# Side-chain replacements in a nanobody designed against profilin-1

The binding site on Caenorhabditis elegans profilin-1 (pfn-1) poses a mixed chemical problem: aromatic and aliphatic side chains on its strands lie beside loops and helices bearing both positive and negative charges. A binder must cover the nonpolar surface while leaving polar groups either solvated or paired.

Target sequence: MSGWNAYIDTMTAAAPSIKRCAIVGAADGSVWARTEADNVFKASEEELKTFVALFNDVTQVPAKGADIEGVHYVVPRTEESLIFGKKENTGFFAVKTKSAVLIAVYEGPNEVAAQVRKAVESMQTYLNNAGY

Starting nanobody (VHH) sequence: EVQLVESGGGLVQPGGSLTLSCAASGFTFDDYALAWYRQAPGKKRELVAGISSGGDTVYMDSVKGRFTISRDNAKNSVYLQMNSLRAEDTAVYYCAAPSPEGYGFDYWGQGTLVTVSS

All structures and binding effects described here are computed, not measured. Numbering runs sequentially along each chain and follows no antibody convention.

In the starting model, the binder's CDR2 meets target A63, K64, H72 and V74, its framework meets target K87 and E88, and its CDR3 lies over target P76, R77 and their surroundings. Each round modifies the template, meaning the best design so far, and every replacement is in the binder.

## 1. S99->R

Benchmarked against the template, the S99->R variant ranks about equally for predicted binding. Serine and arginine at this CDR3 position both hydrogen-bond to target R77 through the main chain, which may explain why the side chain matters little. The template is unchanged.

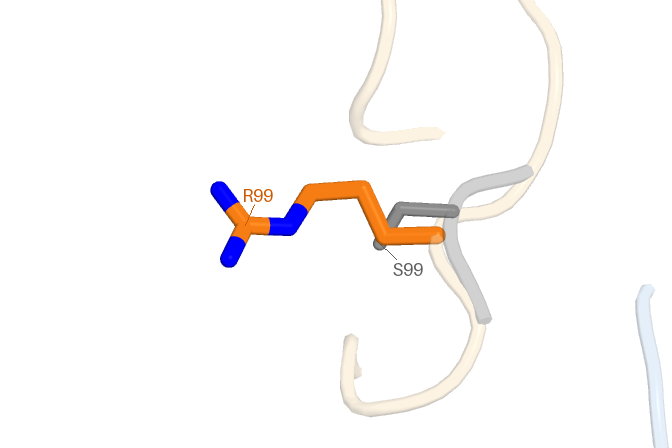
S99->R is shown with the old side chain gray and the new one orange; target residues, blue in close-ups, are too distant to appear here. The close-ups each come from a single predicted structure, whose polar contacts are dashed; the text counts only contacts that most of the models share.

## 2. M60->A

The predicted effect of M60->A on binding is neutral. The shorter framework side chain still rests against target E88. Binder Y32 gains packing against target R77 while binder D56 loses it against target K64 and H72, so the changes may offset one another. M60 is retained.

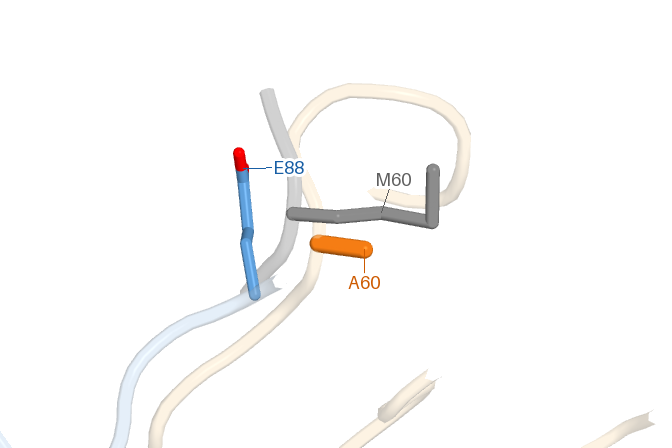
M60->A is shown beside target E88.

## 3. P98->L

Computed against the template, P98->L is negative for binding. The CDR3 proline lies against target P76, whereas the leucine variant cannot be placed reliably. Proline restricts the backbone and may help shape the loop, although that remains an inference. P98 stays.

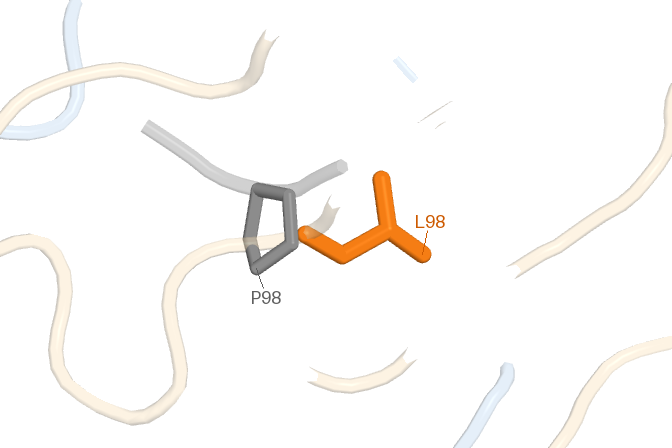
P98->L is shown with the old binder superimposed on the new pose and no target residue near enough to draw.

## 4. P100->Y

If P100->Y is made, binding is expected to be poorer. In CDR3, the P100 backbone hydrogen-bonds to target R77; with tyrosine, the complex has no dependable geometry. A bulky aromatic ring may be hard to accommodate here. The replacement is dropped.

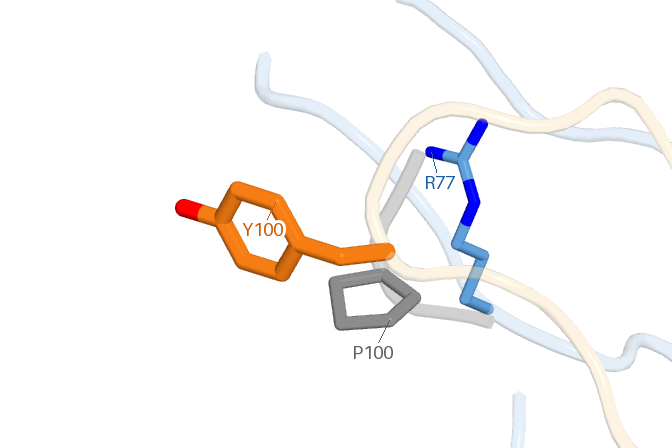
P100->Y is shown beside target R77.

## 5. D56->S

For the D56->S variant, modelled binding shows a slight gain over the template. In CDR2, aspartate packs against target K64 and H72 and hydrogen-bonds to the latter. Serine gives up the packing, keeps that bond and adds one to the target K64 backbone. Its hydroxyl can donate as well as accept hydrogen bonds, which may help in this background. The variant becomes the template.

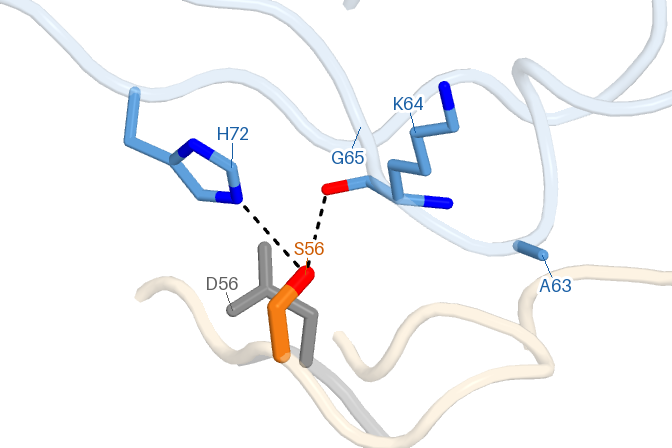
D56->S is shown with target A63, K64, G65 and H72.

## 6. A33->G and S56->D

Compared with the template, the variant carrying A33->G and S56->D ranks lower for predicted binding. Beforehand, A33 in CDR1 only grazes target V74, V75 and P76, and binder S56 bonds to target K64 and H72. Afterwards, the binding mode is uncertain. Glycine may loosen CDR1, but its effect cannot be separated from the reversal at position 56. Neither is kept.

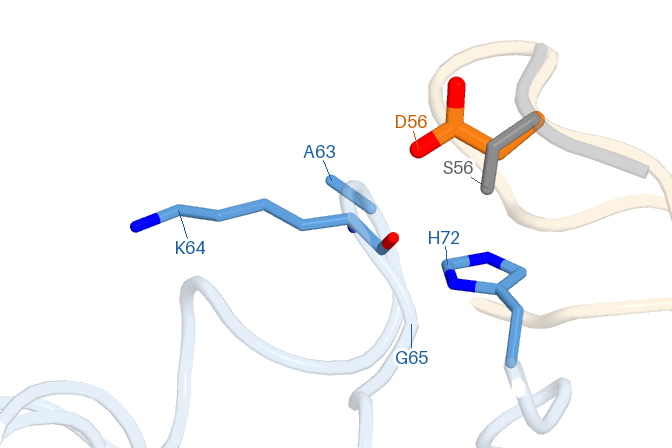
S56->D is shown with target A63, K64, G65 and H72.

## 7. Y32->V and G104->T

The joint effect of Y32->V and G104->T on computed binding is neutral. In CDR1, valine largely loses the tyrosine's packing against target R77. In CDR3, threonine turns a marginal contact with target N110 into packing and a hydrogen bond. Binder D61 also loses its salt bridge to target K87, so gains and losses plausibly cancel. The template stands.

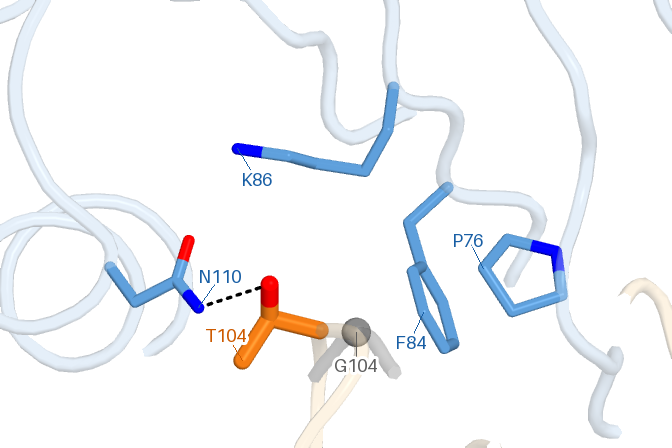
G104->T is shown with target P76, F84, K86 and N110.

## 8. Y32->W and S56->D

Computed against the template, Y32->W with S56->D is slightly positive for binding. Tryptophan gives up the packing against target R77 and only brushes target P76, against which binder A33 now settles. Aspartate trades the bond to the target K64 backbone for packing against target K64 and H72. Since round 5 favors serine, the preference at position 56 may depend on context, or tryptophan may outweigh a small cost. Both replacements are carried forward.

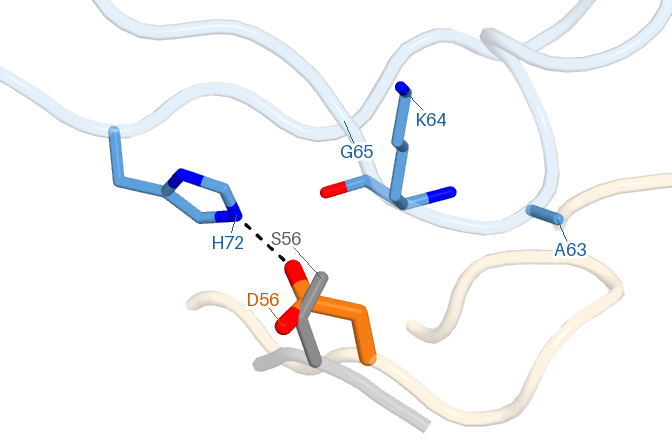
S56->D is shown among target A63, K64, G65 and H72.

## 9. W32->Y and G102->D

If W32->Y and G102->D are made, binding is predicted to be poorer. Binder Y32 finds no lasting contact, and CDR3 position 102 loses its backbone hydrogen bond to target R77. Binder S52 and P98 also lose contacts with target A63 and P76, respectively. Aspartate forms no salt bridge with the nearby arginine, and the loop may need a conformation that glycine adopts more easily, though neither replacement is tested alone. Both are discarded.

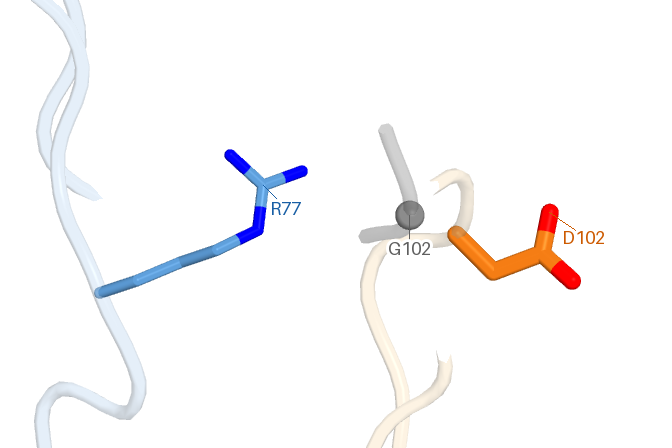
G102->D is shown beside target R77.

## 10. L34->M, S52->G and P100->S

For the variant combining L34->M, S52->G and P100->S, predicted binding shows a large gain over the template. CDR1 position 34 has no persistent target contact before or after. In CDR2, glycine loses the serine's hydrogen bond and packing with target A63, while CDR3 position 100 keeps its backbone bond to target R77.

Elsewhere, binder A33 gains a main-chain bond with target P76 and binder P98 packs against target R77, although binder F105 loses a bond to target N110. The loops may seat better, but the contacts do not explain the size of the gain or single out a cause. All three replacements enter the template.

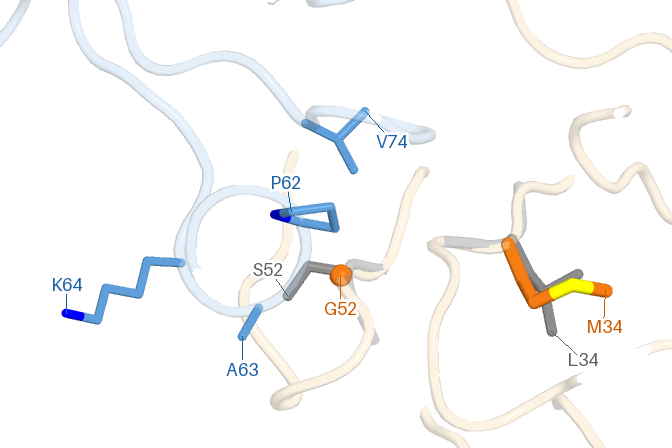
S52->G and L34->M are shown with target P62, A63, K64 and V74.

## 11. W32->Y, G55->D and S99->T

Benchmarked against the template, the W32->Y, G55->D and S99->T variant ranks slightly higher for modelled binding. Tyrosine packs against target R77, which tryptophan only skims, and binder S53 gains packing against target P62. CDR2 position 55 remains at the fringe of target A63, and binder T99 preserves the backbone bond to target R77. Aromatic rings pair well with arginine, a possible but unisolated contribution. The set is adopted.

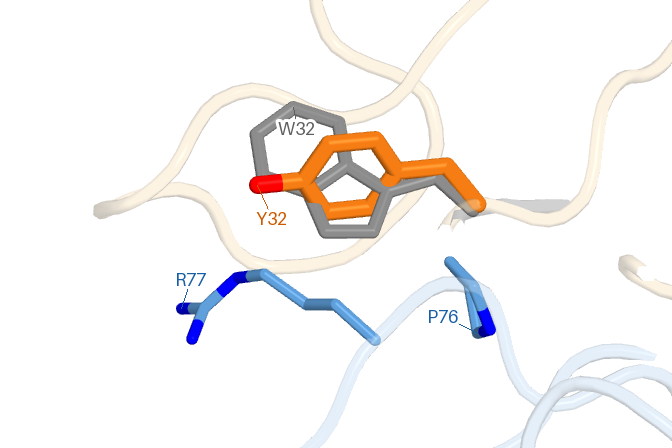
W32->Y is shown with target P76 and R77.

## 12. D31->T and I51->V

The effect of D31->T with I51->V on predicted binding is positive. CDR1 position 31 keeps a glancing contact with target P62 and adds another with target P76, while CDR2 position 51 remains marginal to target V74. The pair removes a charge and trims a nonpolar side chain, but these faint contacts do not explain the improvement. Both join the template.

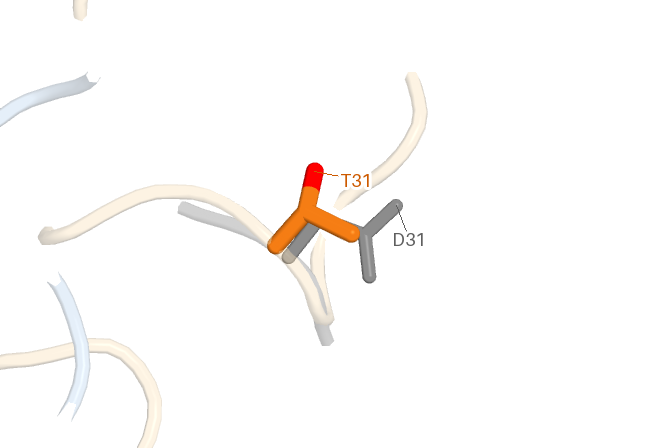
D31->T is shown with no target residue close enough to draw.

## 13. S100->D

Computed against the template, S100->D is flat for binding. The CDR3 backbone bond to target R77 persists, and binder P98 gains packing against that arginine. The new carboxylate forms no salt bridge, consistent with a mainly backbone role for this position. S100 is retained.

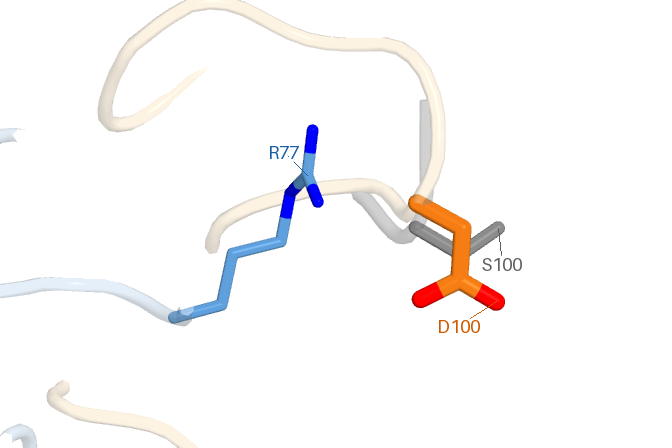
S100->D is shown beside target R77.

## 14. T99->K and S100->P

If T99->K and S100->P are made, poorer binding is expected. Both CDR3 positions keep their backbone bonds to target R77, and the losses appear elsewhere: binder V58 and Y59 lose contacts with target K87, and binder D61 loses its backbone bond to target E88. The binder's own K64 also approaches the like-charged target K87. This suggests a shift in how the nanobody sits, attributable to neither replacement alone. The template is unchanged.

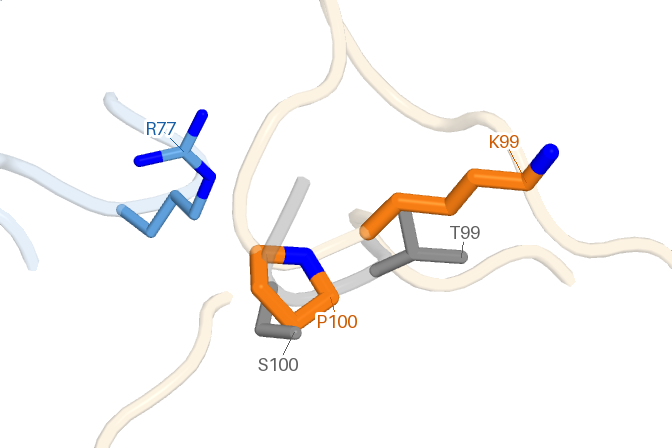
S100->P and T99->K are shown with target R77.

## 15. S53->T and S100->D

For S53->T with S100->D, the predicted binding result is parity with the template. In CDR2, threonine reproduces the serine's packing and main-chain bond with target P62 and its bond to the target A63 backbone. Binder D100 keeps the backbone bond to target R77. A new hydrogen bond from binder Y103 to target E79 brings no evident net benefit, and neither replacement is kept.

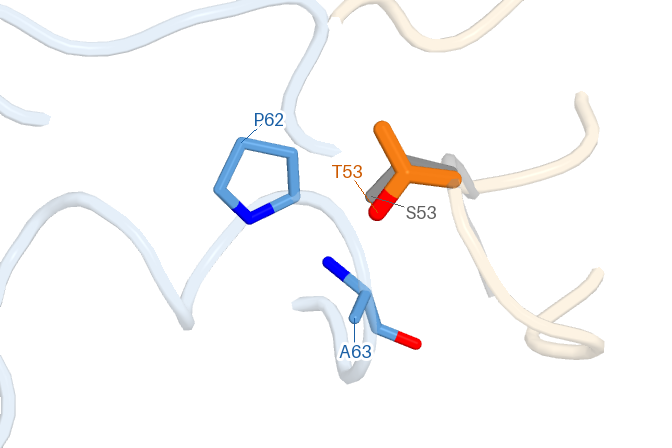
S53->T is shown with target P62 and A63.

## 16. S53->T, G54->A and D55->G

Set against the template, the S53->T, G54->A and D55->G variant ranks slightly higher for predicted binding. Within CDR2, T53 preserves the serine's contacts, A54 packs against target A63 where glycine hardly reaches it, and G55 gives up a faint contact with the same residue. The alanine methyl may improve the fit, although its contribution is not isolated. All three are retained.

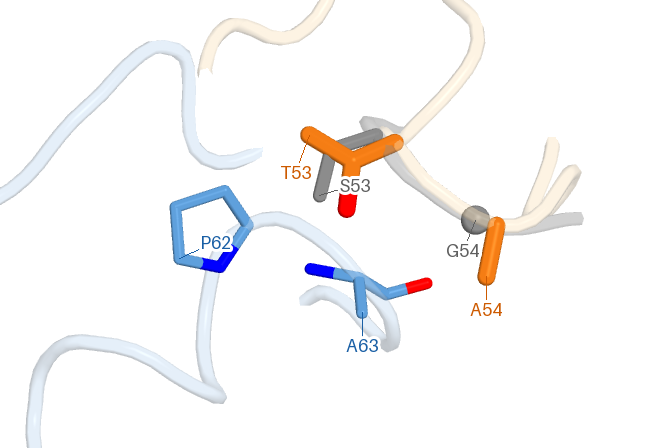
S53->T and G54->A are shown with target P62 and A63.

## Final design

The round 16 variant is the best overall and ranks far above the start for predicted binding. Its net replacements are D31->T, L34->M, I51->V, S52->G, S53->T, G54->A, S99->T and P100->S.

Final sequence: EVQLVESGGGLVQPGGSLTLSCAASGFTFDTYAMAWYRQAPGKKRELVAGVGTAGDTVYMDSVKGRFTISRDNAKNSVYLQMNSLRAEDTAVYYCAAPTSEGYGFDYWGQGTLVTVSS

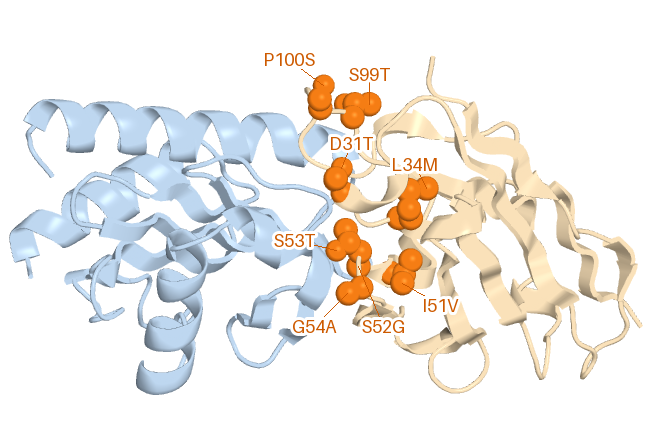
The final complex is shown with the target pale blue, the binder pale orange and side chains that differ from the start as orange spheres.

## What this target wants from a binder

The predictions favor a binder that engages target P76 and R77 largely through its backbone. Binder T99, S100 and G102 bond to the arginine and A33 to the proline, while the rings of Y32 and P98 add packing. Against target P62 and A63, they favor a compact CDR2, with glycine at 52, serine or threonine at 53 and alanine at 54. Binder position 56 suits a short polar side chain that bonds to target H72.

The nonpolar surface is covered by residues that no round varies: binder Y103 against target L82, F84 and F93, binder F105 against target V74 and P76, and binder V58 against target Y73 and V74. Framework L47, M60 and D61 meet the target's K87 and E88 loop.

The predictions disfavor leucine at binder position 98 and tyrosine at 100. Less certainly, because each appears only in a pair, they disfavor G33, K99 and D102. Acidic side chains placed in CDR3 near target R77 show no computed benefit, so preserving loop shape and backbone hydrogen bonds appears more useful there than matching charge.